# A nanobody around a histidine on a RelE/StbE toxin

A histidine sits in a short helical stretch of this target, a type II toxin-antitoxin mRNA interferase toxin of the RelE/StbE family from Duganella. Its ring can both make hydrogen bonds and nestle against other side chains, and the starting nanobody was modelled over it. All structures and binding outcomes here came from computation, not experiment.

Target sequence: MNARWTRRAAQDRKSLFDYIEQRSVEGAISTDEEIRKMATLIADFPHLGHQGRVSGTFEFDITKQIVLVYRLRPRLQVVEFLRVIHTRRDFP

Starting nanobody, numbered sequentially along the chain: QVQLVESGGGLVQAGGSLRLSCTASGYISIILDMAWYRQAPGKERELVAAINSGGKTLYADSVKGRFTISRDNTKNTVSLQMDSLKPEDTAVYYCNANIWDLARDKYYQFWGQGTQVTVSS

A model of the two together, with the target as the first chain:
């Protein structure tokens, strides 16, 4: 399937990058590269994630602190990334 | 609704081979991908191998070159050929399938109950 990023998920990626960059530029780059790599892998193997907290979604832990939220659009041959969540910022 | 039944587990000597099989039954629309996971006592469940509907495969590094995943879409069956088995491969092996339910337009994951593989030296 093909990866597709919603407007909200793209903004989440940018916000996360900016947050990490304030502490480490290398860390921000490495994290965003890992997010891109895992999104490509999920497009081929949607089962790598687990059942999401929201009905109809799936979640994949990039790290213990960063969660990728997605849904499947099989009729369109698309995996749609909905959110990139940083658990210290986005989950109390 | 959908049931996954594993078979082919058992006791084998190190260096031996086993073939695991998993058949999906019930109200099945479209199987997107299938996988084998394993869990040894005191360890977390880990991915062993996966195969998508297009035949693309993914293997854990610890099993590459020794294990081969294959699927038969006409029988809704996934198989894992396990060669050159090691005591470290001892675990309960679980089948997993990701199924698109056309009637409900929803995606579901299903798990088998597991089959024991024991590799003795």
């Amino acid at each position: 399937m093909n990866a597709r990023w919603t407007r909200r998920a793209a903004q989440d990626r940018k916000s996360l990058f900016d947050y990490i960059e304030q502490r480490s530029v290398e860390g921000a780059i490495s994290t965003d590269e890992e997010i891109r790599k895992m999104a490509t892998l999920i497009a081929d193997f949607p089962h790598l994630g687990h059942q999401g907290r929201v009905s109809g979604t799936f979640e994949f832990d990039i790290t213990k602190q960063i969660v990728l939220v997605y849904r499947l659009r099989p009729r369109l041959q698309v995996v749609e990334f909905l959110r990139v969540i940083h658990t210290r910022r986005d989950f109390p | 609704q959908v049931q996954l039944v594993e078979s082919g587990g058992g006791l084998v000597q190190a260096g031996g081979s086993l073939r695991l099989s998993c058949t999906a039954s019930g109200y099945i629309s479209i199987i997107l991908d299938m996988a084998w996971y394993r869990q040894a006592p005191g360890k977390e469940r880990e991915l062993v191998a996966a195969i998508n509907s297009g035949g693309k495969t993914l293997y854990a590094d610890s099993v590459k070159g020794r294990f081969t995943i294959s699927r038969d879409n006409t029988k809704n069956t996934v198989s894992l050929q396990m060669d050159s088995l090691k005591p470290e491969d001892t675990a309960v092996y679980y089948c997993n399938a990701n199924i698109w339910d056309l009637a409900r337009d929803k995606y579901y994951q299903f798990w088998g109950q597991g089959t024991q593989v024991t590799v003795s030296s």

That histidine was the target's H47, surrounded by the binder's D33, A35, Y37 and N98. The binder's CDR2 covered the target's D44 and F45, while CDR3 reached the target's F58, L72, P74 and R75. Every change below was made in the binder and compared with the reference, the best design up to that point.

## The rim of the histidine site

The first step, Q to L at position 109, was predicted to bind worse. The glutamine had touched the target's F58 and hydrogen-bonded to the backbone of G49. Leucine's side chain cannot make that bond, a possible reason why the variant found no reliable placement.

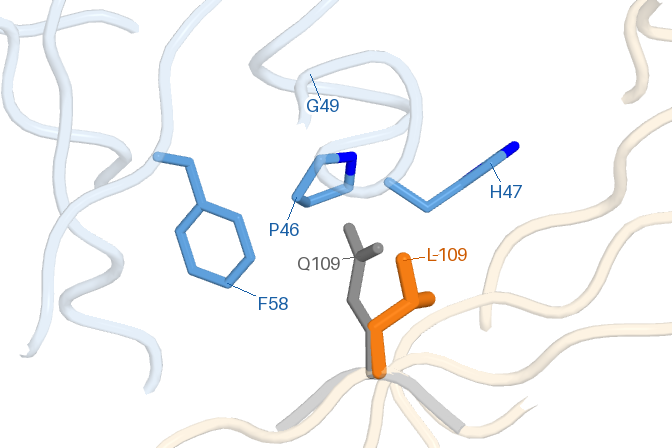
Q to L at position 109 near the target's H47, G49 and F58, with the old side chain gray, the new one orange and target residues blue. In every panel, a dashed line is a polar contact in that particular model; the discussion ignores those that don't recur across predictions.

Changing D to G at position 33 and D to T at position 105 also gave worse predicted binding. The binder's D33 had hydrogen-bonded to the ring and backbone of the target's H47, and D105 had formed a salt bridge with the target's R75. The model was uncertain without these two acids, and either loss could have mattered.

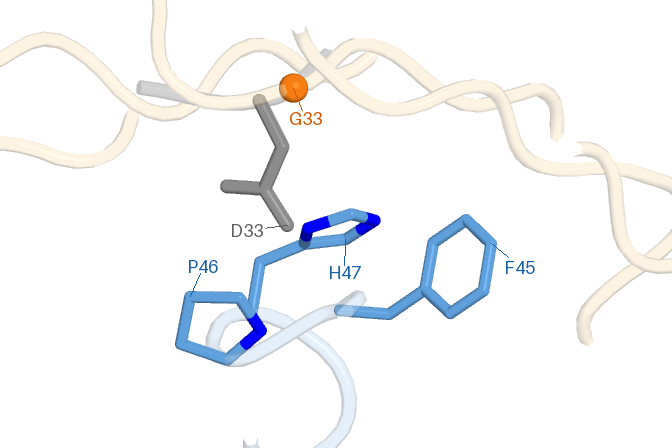
D to G at position 33, beside the target's F45, P46 and H47.

Next came L to H at position 32, W to L at position 100 and Q to R at position 109, a set predicted to bind better. The new histidine met the target's P46, and the leucine kept the tryptophan's contact with P74 while giving up R75. The arginine bonded to the backbone of the target's H47 in place of G49. The binder's Y107 also left F58 and L72 and gained the target's M1. No single change could be credited, and all three entered the reference.

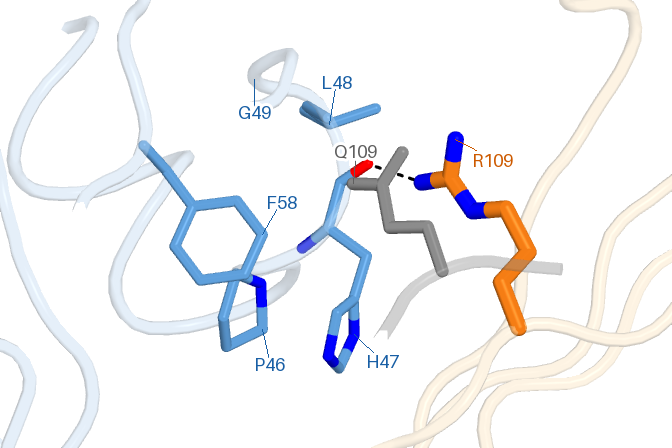
Q to R at position 109, with the target's H47, G49 and F58.

Predicted binding worsened with I to R at position 51, N to Q at position 98 and A to N at position 103. Of the old residues, only N98 had made real contact, with the target's H47. Lengthening it may have crowded the site, but the structure was too uncertain to tell.

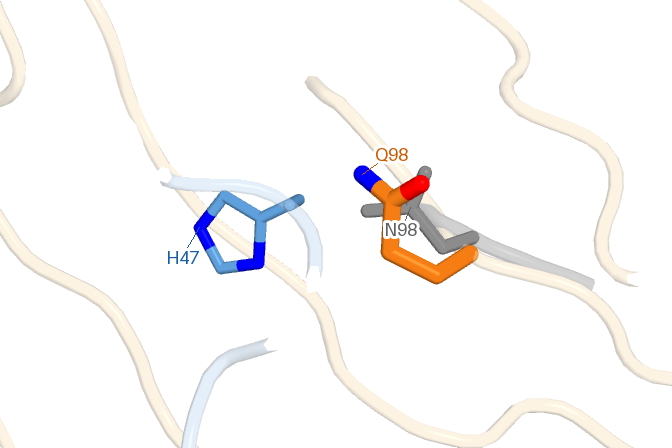
N to Q at position 98, next to the target's H47.

## CDR3 along the target's surface

With L to M at position 102, predicted binding stayed about the same, and the reference stood. The leucine had bonded to the target's R75 through its backbone, whereas methionine made no lasting contact. That bond was apparently dispensable in this design.

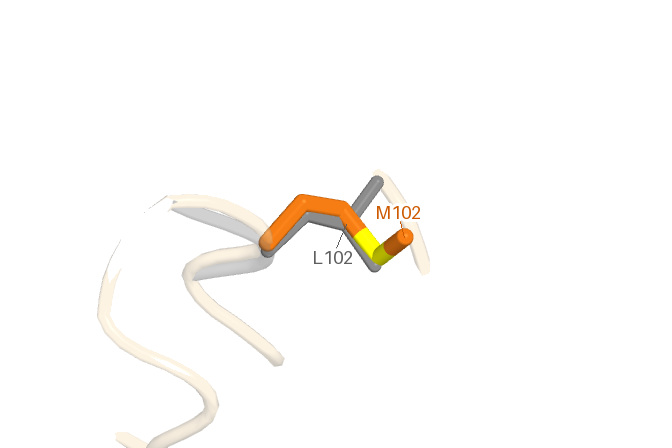
L to M at position 102, with no target residue close enough to draw.

T to D at position 57 with Y to F at position 107 likewise left the prediction level and was not kept. Position 57 only grazed the target's F45 either way. Phenylalanine retained the tyrosine's contacts with the target's M1, H47 and P74 and added L72, suggesting that the hydroxyl contributed little.

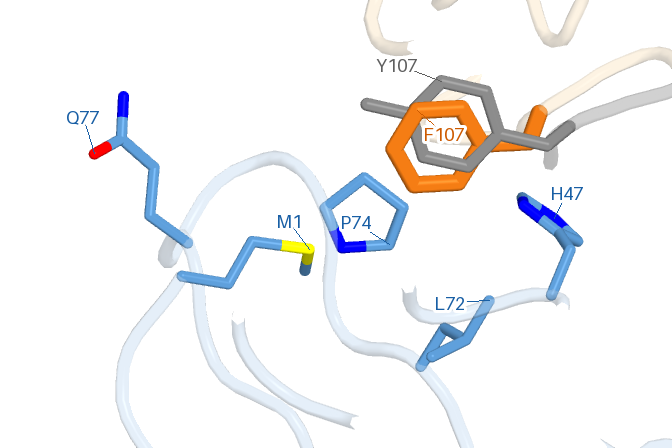
Y to F at position 107, among the target's M1, H47, L72 and P74.

On its own, N to L at position 98 was predicted to bind worse. Leucine leaned on the target's P46 instead of H47. The binder's Y107 lost H47 too, although D33 and Y37 gained contact with it. A branched, greasy side chain may have fitted poorly beside the polar ring.

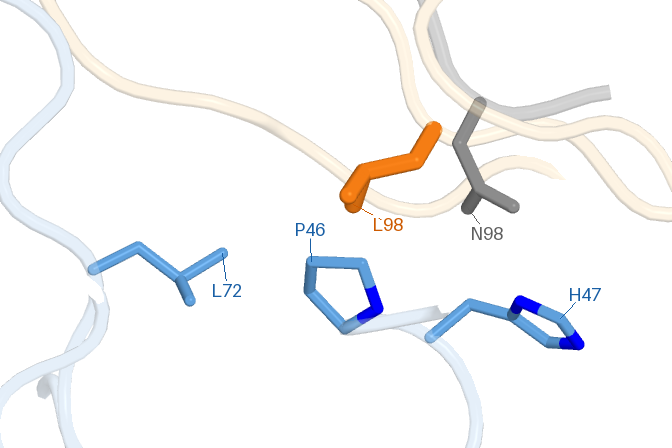
N to L at position 98, near the target's P46, H47 and L72.

The combination of I to V at position 51, A to Y at position 103 and D to V at position 105 was also expected to bind worse. Position 51 stayed marginal, and the tyrosine found no stable partner. V105 still touched the target's P74 and R75 but lacked the aspartate's bond to the R75 backbone. The binder's D33 also lost a hydrogen bond to H47, so the cost may have been polar.

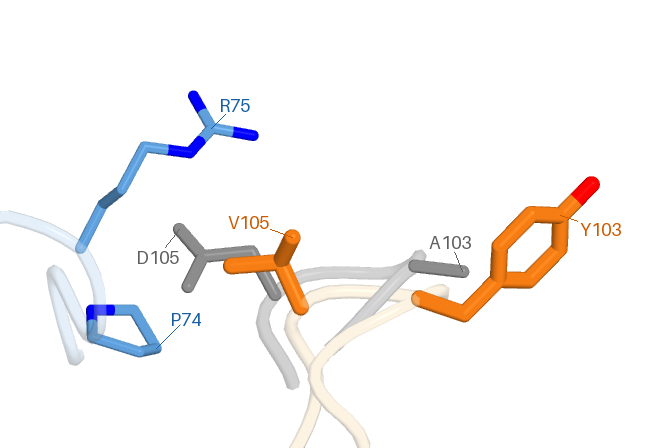
D to V at position 105 and A to Y at position 103, by the target's P74 and R75.

K to L at position 56, N to Y at position 98 and Y to R at position 107 made predicted binding far worse, with no trustworthy arrangement of the chains. The set removed the lysine's salt bridge to the target's D44 and put bulk and charge into two positions that had touched H47. Any of these could have been responsible.

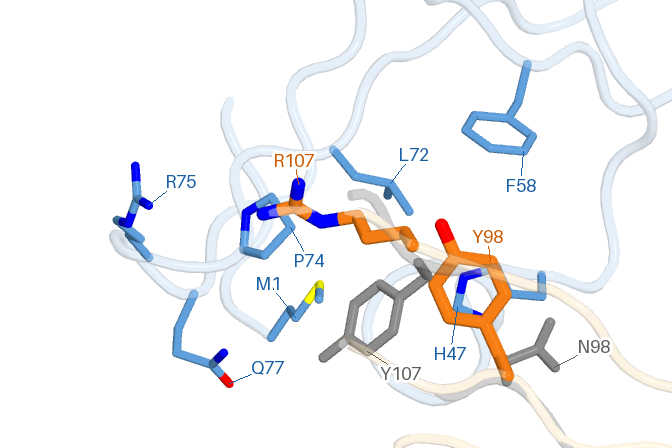
Y to R at position 107 and N to Y at position 98, laid onto the earlier design's pose near the target's M1, H47 and P74.

Y to N at position 107 made little difference to predicted binding and was set aside. Asparagine lay against the target's F58 and L72 instead of M1, H47 and P74, while the binder's H32 picked up M1 and D33 gained contact with H47. Those neighbours may have compensated for the missing ring.

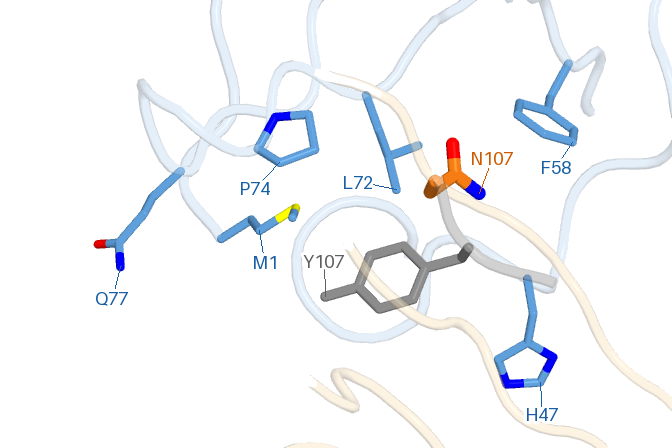
Y to N at position 107, with the target's M1, H47, F58, L72 and P74.

Pairing N to R at position 98 with Y to H at position 107 was predicted to bind far worse. Both old residues had touched the target's H47, and the variant could not be placed with confidence. Since position 107 had accepted two other residues, the long arginine was the likelier cause, though it was not tested alone.

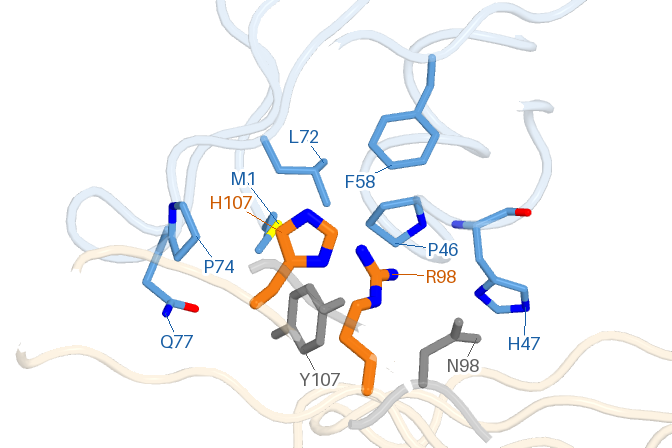
Y to H at position 107 and N to R at position 98, around the target's P46, H47 and F58.

## CDR2 and the residues around H47

A single change, N to I at position 52, gave far worse predicted binding and no dependable complex. The asparagine had rested against the target's F45 while hydrogen-bonding to the backbone of D44. Isoleucine offers greasy contact but no side-chain hydrogen bond, which suggests that this bond helped position CDR2.

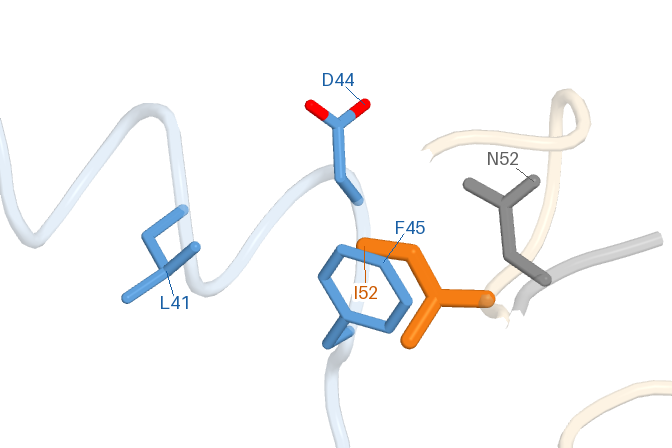
N to I at position 52, laid onto the earlier design's pose beside the target's L41, D44 and F45.

N to G at position 98 together with K to R at position 106 was predicted to bind better, and both were carried forward. Glycine gave up the asparagine's contact with the target's H47, and the arginine only brushed S55 and P74. Meanwhile the binder's D33 gained P46, H47 and a bond to the H47 backbone, and Y107 left M1 and its position against H47. Extra room at position 98 may have let the neighbours settle, but the two changes were not separated.

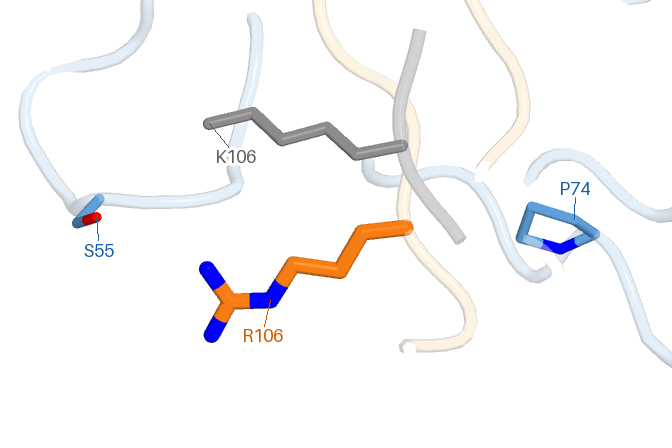
K to R at position 106, near the target's S55 and P74.

For Y to W at position 107, the prediction was far worse binding. In the new reference, the tyrosine touched the target's P46, F58 and L72 and bonded to the H47 backbone. Tryptophan kept those neighbours but lost the bond. The binder's Y37 also lost its bond to H47, D33 left P46 and R109 left F58, as though the larger ring had pushed them aside.

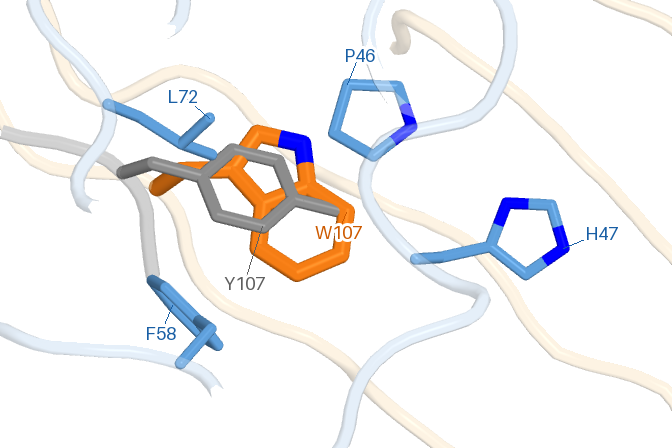
Y to W at position 107, among the target's P46, H47, F58 and L72.

L to Y at position 58 with R to H at position 109 was also predicted to bind far worse. The tyrosine kept the target's F45 and added L41. The histidine still touched the target's H47 and F58 but lacked arginine's bonds to the backbones of H47 and G49. As with the earlier leucine, position 109 may have needed a longer hydrogen-bond donor, although the tyrosine could have contributed.

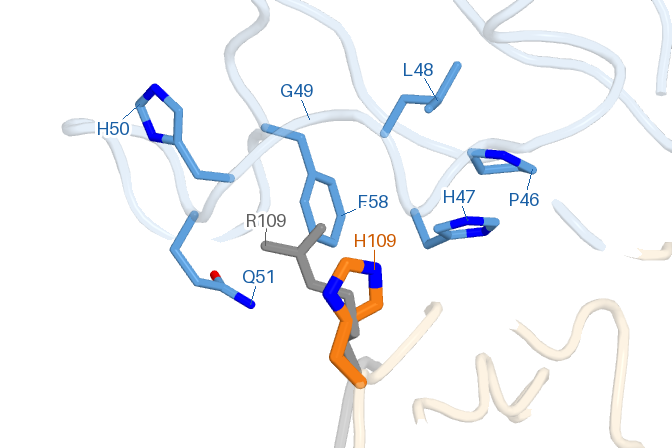
R to H at position 109, with the target's H47, G49 and F58.

A to M at position 50 was predicted to bind better and joined the reference. Alanine had touched only the target's F45, whereas methionine also reached H47 and L48, probably filling a hydrophobic gap with its flexible chain. The binder's L47 gained the target's L48, and N96 gained a hydrogen bond to the target's H47, while D33 and Y37 each lost one there.

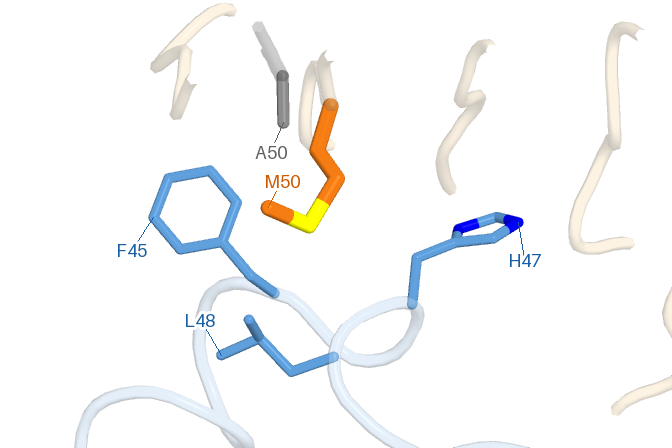
A to M at position 50, against the target's F45, H47 and L48.

## The patch from R73 to R75

Predicted binding was far worse after N to S at position 96, L to I at position 100 and D to Y at position 105. The binder's N96 had bonded to the target's H47, L100 had touched M1 and P74, and D105 had held a salt bridge to R73 and a bond to the R75 backbone. With no credible pose, the two polar losses were plausible but unproven causes.

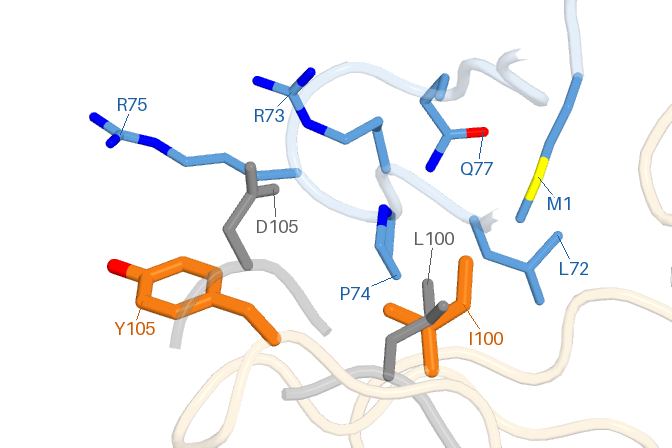
D to Y at position 105 and L to I at position 100, near the target's M1, R73, P74 and R75.

H to S at position 32, A to G at position 97 and A to P at position 103 produced another far worse prediction of binding. Serine lost the histidine's contact with the target's M1, and position 97 remained at the fringe of H47. The alanine's backbone bond to the target's R75 disappeared with proline, which has no amide hydrogen and may also have bent the loop.

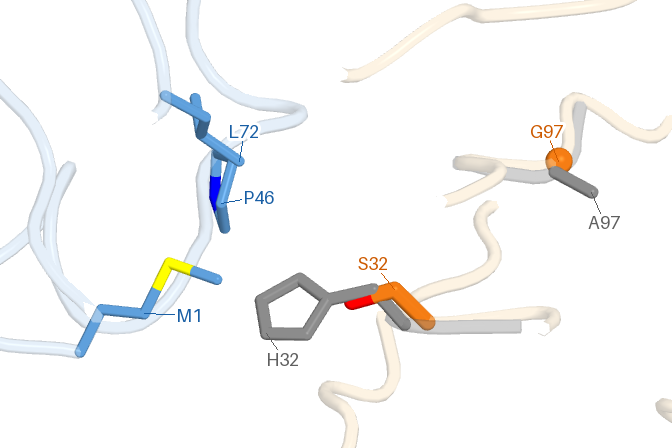
H to S at position 32 and A to G at position 97, with the target's M1, P46 and L72.

N to K at position 52, L to K at position 102 and D to L at position 105 were together predicted to bind far worse, leaving the complex unresolved. The set replaced the binder's bonding partner for the target's D44 and its acid facing R73. It also put a positive charge where leucine had met P74 and R75, which the target's arginines might repel.

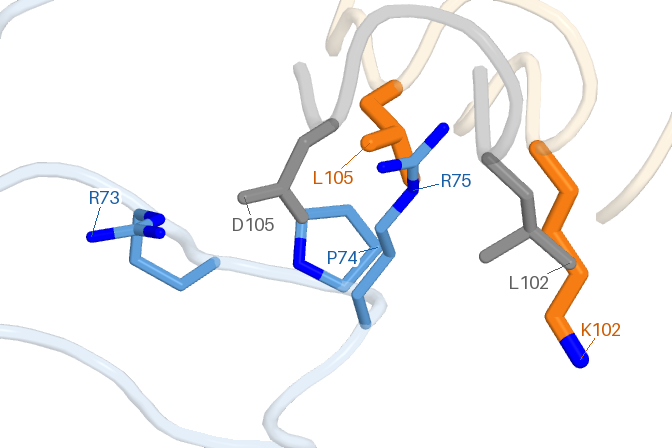
D to L at position 105 and L to K at position 102, laid onto the earlier design's pose by the target's R73, P74 and R75.

## The whole interface

The best design carried H32, M50, G98, L100, R106 and R109. It was predicted to bind far better than the starting nanobody, with a confidently modelled interface.

Final sequence: QVQLVESGGGLVQAGGSLRLSCTASGYISIIHDMAWYRQAPGKERELVAMINSGGKTLYADSVKGRFTISRDNTKNTVSLQMDSLKPEDTAVYYCNAGILDLARDRYYRFWGQGTQVTVSS

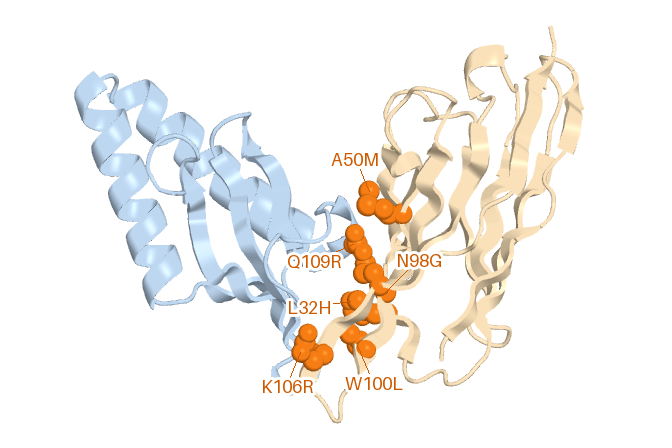
The final complex, with the target pale blue, the binder pale orange and side chains that differ from the start as orange spheres.

The predictions favored surrounding the target's H47 with hydrogen-bond partners at binder positions 33, 37 and 96, plus a long donor such as arginine at 109 to reach the nearby backbone. Over the target's F45 and L48, they favored methionine at 50 and leucine at 58, with asparagine at 52 bonding to the D44 backbone. Toward the target's R73, P74 and R75, the best design used aspartate at 105, leucine at 100 and backbone bonds from 102 and 103, though that support came largely from combined changes.

Binder position 98 fared best as glycine, and every variant that enlarged its original asparagine was predicted to bind worse. Position 107 tolerated tyrosine, phenylalanine or asparagine in one design, but tryptophan was disfavored in a later one. Above all, the predictions argued against crowding the histidine and against trading the hydrogen bonds at positions 52 and 109 for hydrophobic side chains.